Mutating an antibody against a ureidoglycine aminohydrolase cupin protein

The target is an (S)-ureidoglycine aminohydrolase cupin domain-containing protein from Pseudomonadota: MAITVIRHGITLDELDAWGSVADLGSEILEGEVKAFGKMTAGAPTDPVSAAYFGTTAGKFRMTYPFSEQATVVSGEVRLTDESTGQSTLYKAGDSWFVSKGTPVLWEVADGGFVKHYYAVA

The starting antibody Fv has a heavy chain (HC) and a light chain (LC), each numbered sequentially: VH: QVQLVQSGAEVKKPGASVKVSCKASGYTFTSYAINWVRQAPGQGLEWMGDILFKSGITQYDKKFQGRVTMTRDTSISTAYMELSRLRSDDTAVYYCARALVSWAPPYGMDVWGQGTTVTVSS VL: DIQMTQSPSFLSASVGDRVTITCRASQGIVGLLAWYQQKPEKAPKRLIYAADILSSGVPSRFSGSGSGTEFTLTISSLQPEDFATYYCQQYYSTPRTFGQGTKLEIK

Modelled complex:
């Protein structure tokens, strides 16, 4: 049992390379969209897990494989909920909750972004 | 049936290069990384690097950076590892092994090739 | 780099014994750890992933536990086919690293 500190301002170069978002199951629409991450709680196969995750610039589409609460810790990202059409730009300090199964379009500007998320399978 | 089948044993002189192949069958390759791991005689396992089969993106252990190249050909479901400027201490069995990639880093390696013995001697 | 240290390096035991092998990471890896069994002249076989999930086809006498920095592989009742070398491996960060191995020998 321990407290794990979640740092603001974490950048991509502090994370591990996780390939591209396509390797992780997303559809790339624009750019190379390289993915980076580091687990902070649990393993990806656990019912509950948490991690830093970020990408380089581009556009990609995913259907959420879990429910998630996330906060941007550096950079910014635009999410469009493709089930409703609602589009929101999230900057460092902004958060969202998203339900499993939600189709989301991601748009990441130059400089990339990093979020910290808590996920429930 | 999921299999990784590697190319045959190689004998090389110091300074040469070796390229080992690893042919995958029996699964959908795009959700996996191919890892390369070697084992010198009587020694433990040493991770060299991996390649993500869908994107072709690679990661190498820094001790092999500059000498190792990992590639893949998706049309024939084959991964390759090339190690250059061979030395006698590169003598080892070289394994390929797959790891699932989903929404997080590659899992542990669930299916391994049979190994390829590379002997480097003068 | 994350160092993985196994204990013990060698273990002598009899068929039927309960065996415990430990693995310590030099920094936290949450639960991203696998255990492998390797017999002479053979490729390693994954026994456990995510610290405690048994791979398909692996006998239930094998189990894993731990999180963070301390991990354990347990064989509840040794069988003749279990005499082998065992490795832990973290897949939390790059480079992936293995423990030095634990050779399990027949007493």
């Amino acid at each position: 049992m321990a407290i794990t500190v979640i740092r603001h301002g974490i950048t991509l170069d502090e994370l591990d390379a996780w390939g591209s978002v396509a390797d992780l199951g997303s559809e790339i629409l624009e750019g190379e969209v390289k993915a980076f991450g580091k687990m902070t709680a649990g393993a990806p196969t656990d019912p509950v897990s948490a991690a830093y995750f970020g990408t380089t610039a581009g556009k990609f589409r995913m259907t959420y494989p879990f429910s998630e609460q996330a906060t941007v810790v550096s950079g910014e990202v635009r999410l469009t909920d493709e089930s409703t059409g609602q589009s929101t730009l999230y900057k460092a300090g902004d958060s969202w909750f998203v339900s499993k199964g939600t189709p989301v379009l991601w748009e990441v500007a130059d400089g990339g972004f990093v979020k910290h998320y808590y996920a429930v399978a | 049936q999921v299999q990784l089948v590697q190319s045959g044993a190689e004998v090389k002189k110091p300074g040469a290069s070796v390229k080992v192949s690893c042919k995958a069958s029996g699964y959908t390759f795009t959700s996996y990384a191919i890892n390369w791991v070697r084992q010198a005689p009587g020694q433990g396992l040493e991770w060299m690097g991996d390649i993500l089969f869908k994107s072709g993106i690679t990661q190498y252990d820094k001790k092999f950076q500059g000498r190792v190249t990992m590639t893949r050909d998706t049309s024939i479901s084959t991964a390759y590892m090339e190690l250059s400027r061979l030395r006698s201490d590169d003598t080892a069995v070289y394994y390929c092994a797959r790891a699932l990639v989903s929404w997080a880093p590659p899992y542990g390696m669930d299916v391994w090739g049979q190994g390829t013995t590379v002997t480097v001697s003068s | 780099d994350i160092q993985m240290t196994q204990s013990p390096s060698f273990l002598s035991a009899s068929v039927g014994d309960r065996v415990t092998i430990t693995c310590r990471a030099s920094q936290g890896i949450v639960g991203l750890l696998a255990w492998y069994q390797q017999k002479p002249e053979k490729a390693p076989k994954r026994l456990i992933y995510a610290a405690d999930i048994l791979s398909s086809g692996v006998p239930s006498r094998f189990s894993g536990s731990g999180s963070g920095t301390e991990f354990t592989l347990t064989i509840s009742s040794l069988q003749p086919e279990d005499f082998a070398t065992y490795y832990c491996q973290q897949y939390y960060s790059t480079p992936r690293t293995f423990g030095q191995g634990t050779k399990l020998e027949i007493k």

Nothing here has been measured, and every structure and outcome is a computed prediction.

Does LC Tyr49→Phe compromise binding relative to the starting design?

Prediction: No, the two are about level. This framework residue only grazes target Thr45, with or without its hydroxyl, so that group seems to contribute little. The starting design remains the incumbent, the best so far and the basis for the next mutant.

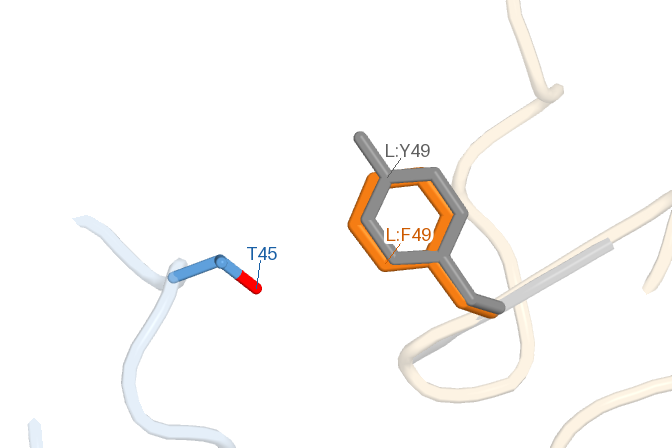
LC Tyr49→Phe beside target Thr45, with the old side chain gray, the new one orange and the target blue. In every panel, a dashed line is a polar contact in that particular model; some don't hold up in repeat predictions, and the text doesn't count them.

What does LC Thr94→Arg do to the strength of the complex?

Prediction: It weakens it greatly. The threonine, in CDR-L3, brushes target Asp16. Arginine might seem a natural partner for that acid, but the mutant cannot be placed reliably on the target, perhaps because the long side chain lacks room.

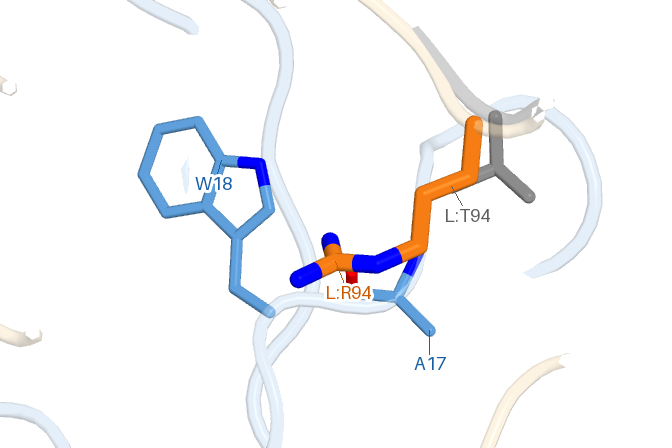
LC Thr94→Arg laid onto the incumbent's pose, near target Ala17 and Trp18.

Is HC Ala104→Leu tolerated without loss of affinity?

Prediction: No, affinity is lost. In CDR-H3, alanine rests against target Trp18 and Pro44, whereas leucine keeps only Pro44. New contacts from HC Pro105 to target Met39 and from LC Ile53 to target Thr45 do not compensate. The extra bulk may shift how the loop sits.

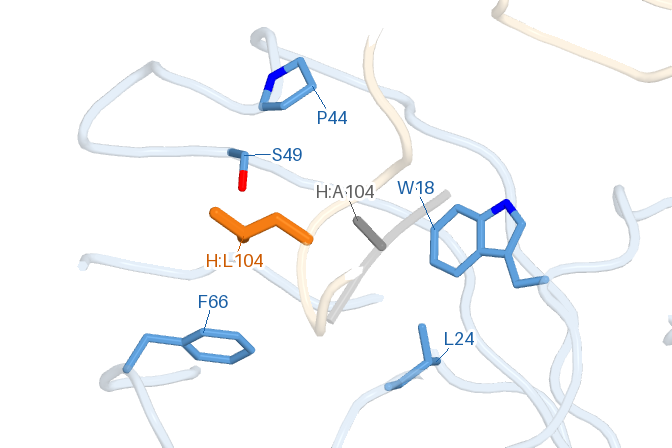
HC Ala104→Leu among target Trp18, Leu24, Pro44 and Phe66.

Does HC Ile57→Pro compromise binding relative to the incumbent?

Prediction: Yes, severely. This CDR-H2 isoleucine lies against target Gly19 and Ser20, and with proline no dependable binding mode emerges. Proline restricts the backbone and removes its amide hydrogen, which could distort the loop.

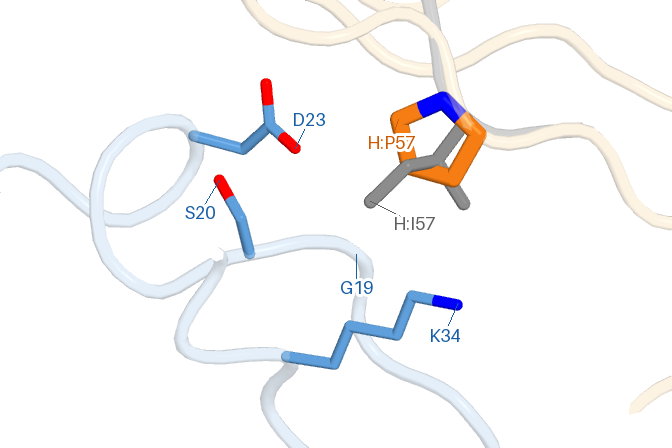
HC Ile57→Pro laid onto the incumbent's pose, near target Gly19 and Ser20.

What does HC Ile57→Tyr do to the strength of the complex?

Prediction: It weakens it sharply. The mutant's position on the target is too uncertain to read contacts from. A large, rigid ring may not fit where isoleucine meets target Gly19 and Ser20.

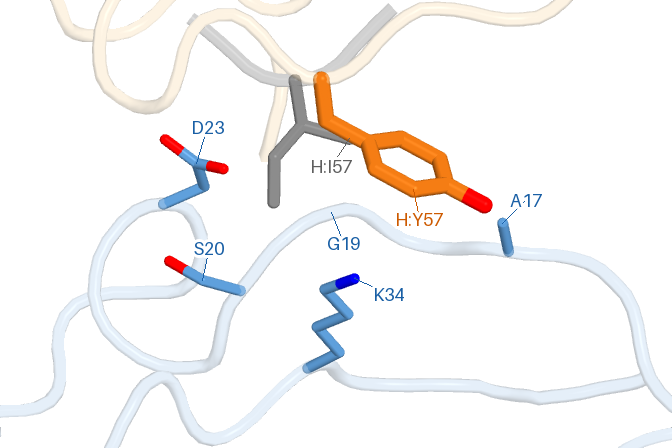
HC Ile57→Tyr with target Gly19, Ser20, Asp23 and Lys34.

Is LC Thr94→Asn tolerated without loss of affinity?

Prediction: No, much affinity is lost, and no convincing complex forms. Asparagine is polar like threonine and only a little larger, so the original faint contact with target Asp16 does not explain so big an effect.

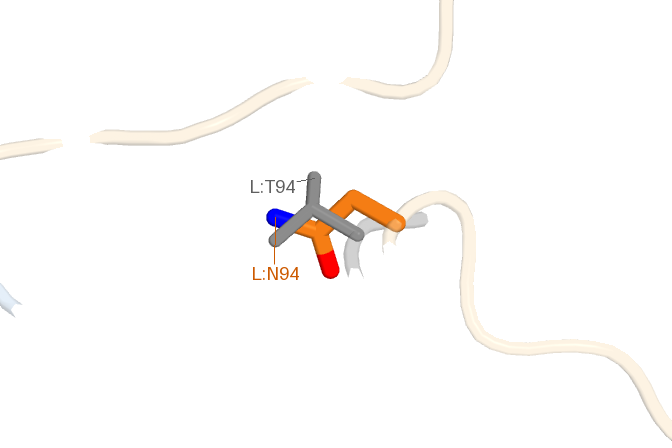
LC Thr94→Asn, with no target residue close enough to draw.

Does HC Ala104→Lys compromise binding?

Prediction: Yes, badly. Alanine's fit against target Trp18 and Pro44 gives way to an unsettled complex. Lysine brings both length and charge to a nonpolar patch, and together with the leucine result this suggests that the position needs a small residue.

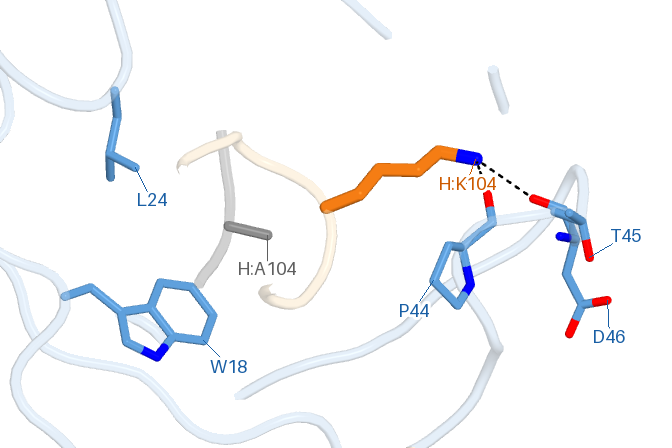
HC Ala104→Lys among target Trp18, Leu24, Pro44 and Asp46.

What does LC Gly31→Glu do to the strength of the complex?

Prediction: It strengthens it greatly, and this mutant becomes the incumbent. Glycine, in CDR-L1, hardly reaches target Ala43, while glutamate lies against target Gly42. Elsewhere, HC Lys54 gains a hydrogen bond to the backbone of target Ala22, and LC Leu32 loses contact with target Pro44. The new carboxylate is close to target Asp46, which should repel it. Added packing or a less flexible loop may outweigh that cost, though the contacts do not fully explain the gain.

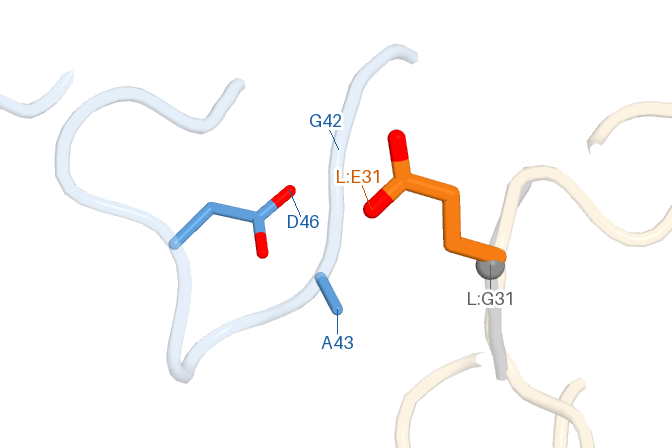
LC Gly31→Glu beside target Gly42, Ala43 and Asp46.

Is LC Ser93→Ile tolerated without loss of affinity?

Prediction: No, affinity falls steeply. This CDR-L3 serine just skims target Asp16, and the isoleucine mutant finds no clear seat on the target. A branched, greasy side chain plausibly suits this polar spot poorly.

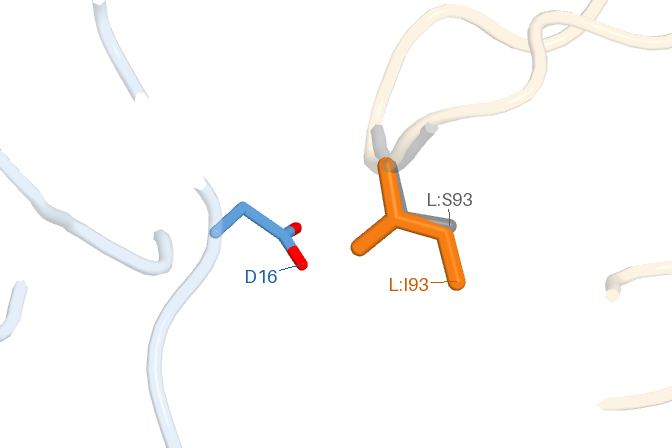
LC Ser93→Ile laid onto the incumbent's pose, near target Asp16.

Does LC Leu32→Phe compromise binding relative to the incumbent?

Prediction: Yes, by a wide margin. Leucine, in CDR-L1, nestles against target Met39 and Ala43, but phenylalanine yields no trustworthy arrangement. Both are hydrophobic, so the ring's size and flat shape are the likelier problem.

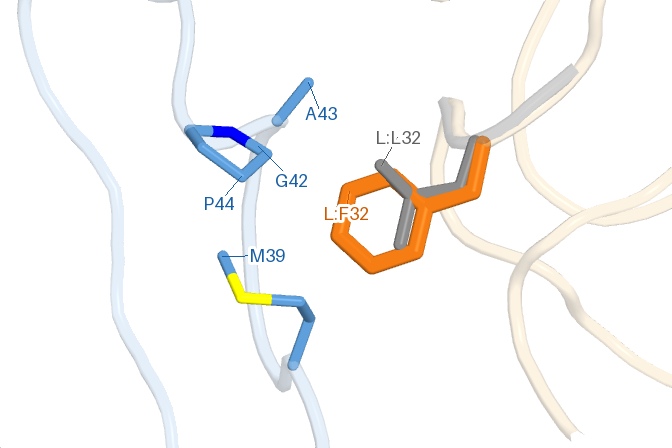
LC Leu32→Phe laid onto the incumbent's pose, near target Met39, Ala43 and Pro44.

What does HC Pro105→Gly do to the strength of the complex?

Prediction: It strengthens it, and the mutation joins LC Glu31 in the incumbent. Proline leans on target Trp18, whereas glycine only brushes target Trp18, Met39 and Pro44. The gains appear nearby in CDR-H3, where HC Trp103 picks up target Val21 and Phe60 and a hydrogen bond to the backbone of target Leu24. Meanwhile, HC Lys54 loses its bond to target Ala22, and HC Ala104 leaves target Trp18. A more flexible loop may let the tryptophan settle further into its hydrophobic site.

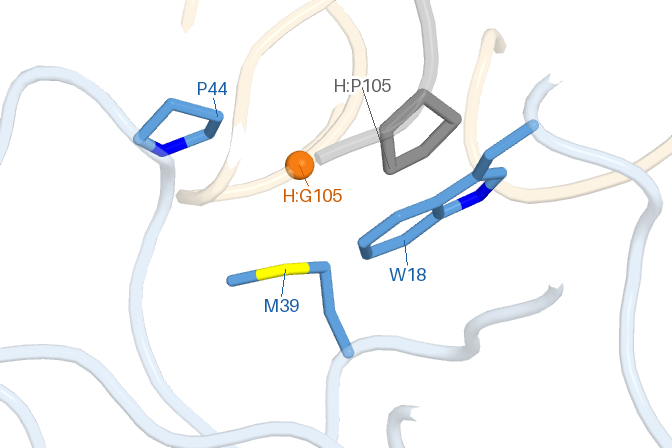
HC Pro105→Gly near target Trp18, Met39 and Pro44, with the old binder laid onto the new pose.

Is HC Trp103→Phe tolerated without loss of affinity?

Prediction: Yes, affinity is about unchanged, and the incumbent stays. Tryptophan contacts target Val21, Leu24, Phe53, Phe60, Met62, Pro65 and Phe66. Of these, phenylalanine gives up Val21, Phe60 and Pro65, along with the hydrogen bond to Leu24. It adds target Ser26 and keeps a backbone hydrogen bond to target Tyr117. The smaller ring apparently covers enough of the site.

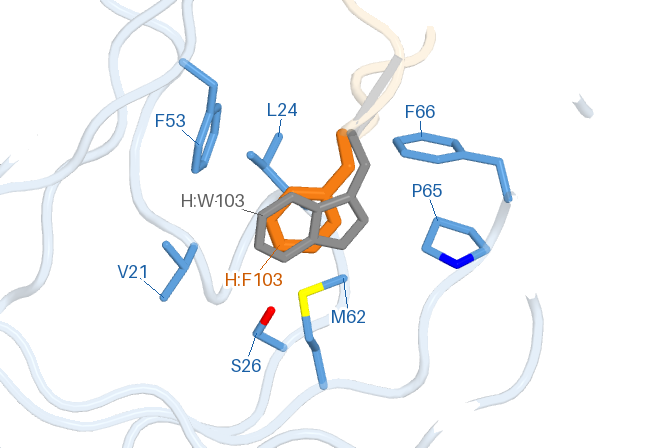
HC Trp103→Phe among target Leu24, Ser26, Phe53, Met62 and Phe66.

Does HC Leu52→Phe compromise binding?

Prediction: No, it improves it, and the mutation is carried forward. This CDR-H2 position keeps its contacts with target Gly19 and Asp23 and now reaches target Trp18. Nearby, HC Lys54 gains packing and a backbone hydrogen bond with target Asp23, and HC Ile57 meets target Lys34. The broader ring probably helps the whole loop sit more snugly.

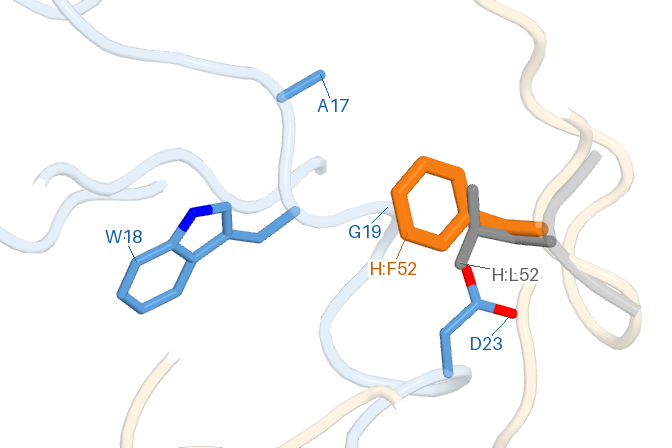
HC Leu52→Phe beside target Trp18, Gly19 and Asp23.

With HC Phe52 in place, what does HC Trp103→Phe do to the strength of the complex?

Prediction: Nothing notable, so tryptophan stays. Phenylalanine makes the same trade as before, retaining target Leu24, Phe53, Met62 and Phe66. These shared contacts may be the ones that matter most.

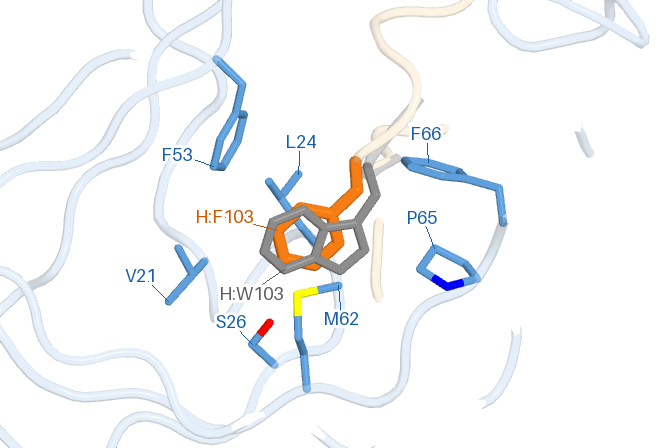
HC Trp103→Phe with target Val21, Leu24, Phe53, Met62 and Phe66.

Is LC Tyr92→Phe tolerated without loss of affinity?

Prediction: Yes, with affinity much the same, and the incumbent stands. In the incumbent, this CDR-L3 tyrosine rests on target Lys38, while phenylalanine touches target Met39 as well. The ring seems sufficient without its hydroxyl.

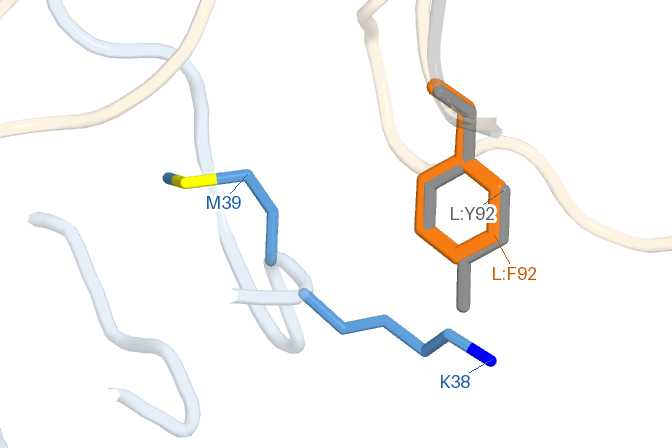
LC Tyr92→Phe beside target Lys38 and Met39.

Does LC Thr94→Gly compromise binding relative to the incumbent?

Prediction: No, it roughly matches the incumbent without replacing it. Threonine now hydrogen bonds to target Asp16 through its backbone, and glycine does the same. The side chain looks dispensable, so arginine and asparagine may suffer from what they add, although those mutants come from the starting design.

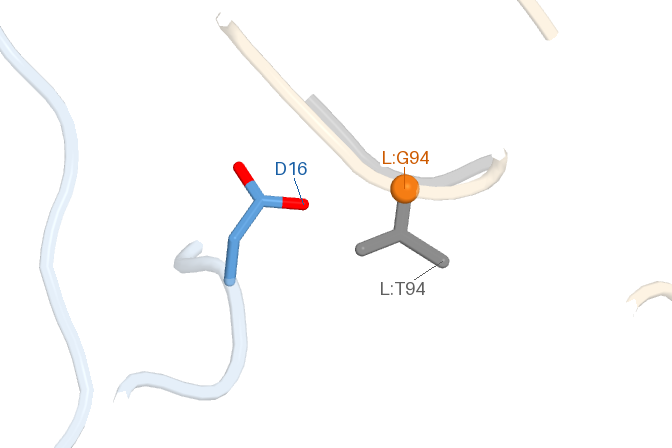
LC Thr94→Gly beside target Asp16.

What does HC Ile57→Gln do to the strength of the complex?

Prediction: Little changes, and isoleucine is kept. Where isoleucine touches target Gly19, Ser20 and Lys34, glutamine holds only Gly19 but adds a hydrogen bond to its backbone. HC Gln59 also loses contact with target Ala17. The new bond may offset the lost packing, with a flexible side chain adapting where proline and tyrosine seemingly cannot.

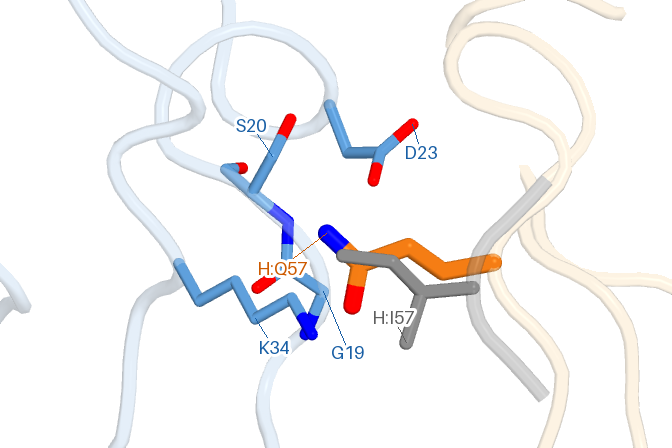
HC Ile57→Gln with target Gly19, Ser20, Asp23 and Lys34.

The best design overall, predicted to bind far better than the start, combines LC Gly31→Glu, HC Pro105→Gly and HC Leu52→Phe: VH: QVQLVQSGAEVKKPGASVKVSCKASGYTFTSYAINWVRQAPGQGLEWMGDIFFKSGITQYDKKFQGRVTMTRDTSISTAYMELSRLRSDDTAVYYCARALVSWAGPYGMDVWGQGTTVTVSS VL: DIQMTQSPSFLSASVGDRVTITCRASQGIVELLAWYQQKPEKAPKRLIYAADILSSGVPSRFSGSGSGTEFTLTISSLQPEDFATYYCQQYYSTPRTFGQGTKLEIK

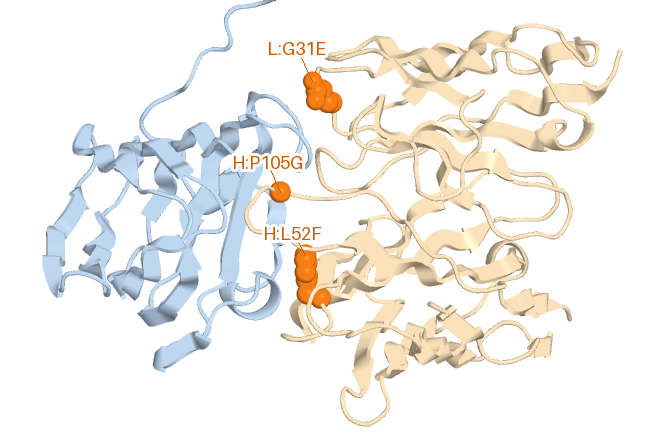
The final complex, with the target pale blue, the binder pale orange and the changed side chains as orange spheres.

Against this target, the predictions favor an aromatic residue at HC 103, tryptophan or phenylalanine, in the hydrophobic site around target Leu24, Phe53, Met62 and Phe66. Beside it they favor a small alanine at HC 104 and a flexible glycine at HC 105. In CDR-H2, HC Phe52 covers target Trp18 and Gly19, HC Lys54 and Ser55 hydrogen bond to target Asp23, and HC 57 accepts isoleucine or glutamine.

Along target residues 38 to 43, the favored design places LC Val30, Glu31 and Leu32, with tyrosine or phenylalanine at LC 92. Target Asp16 is held by the backbone of LC 94, where threonine or glycine serves, and by a salt bridge from LC Arg96.

The changes to avoid, going by predicted binding, mostly add bulk or constrain a loop: leucine or lysine at HC 104, proline or tyrosine at HC 57, phenylalanine at LC 32, isoleucine at LC 93, and arginine or asparagine at LC 94.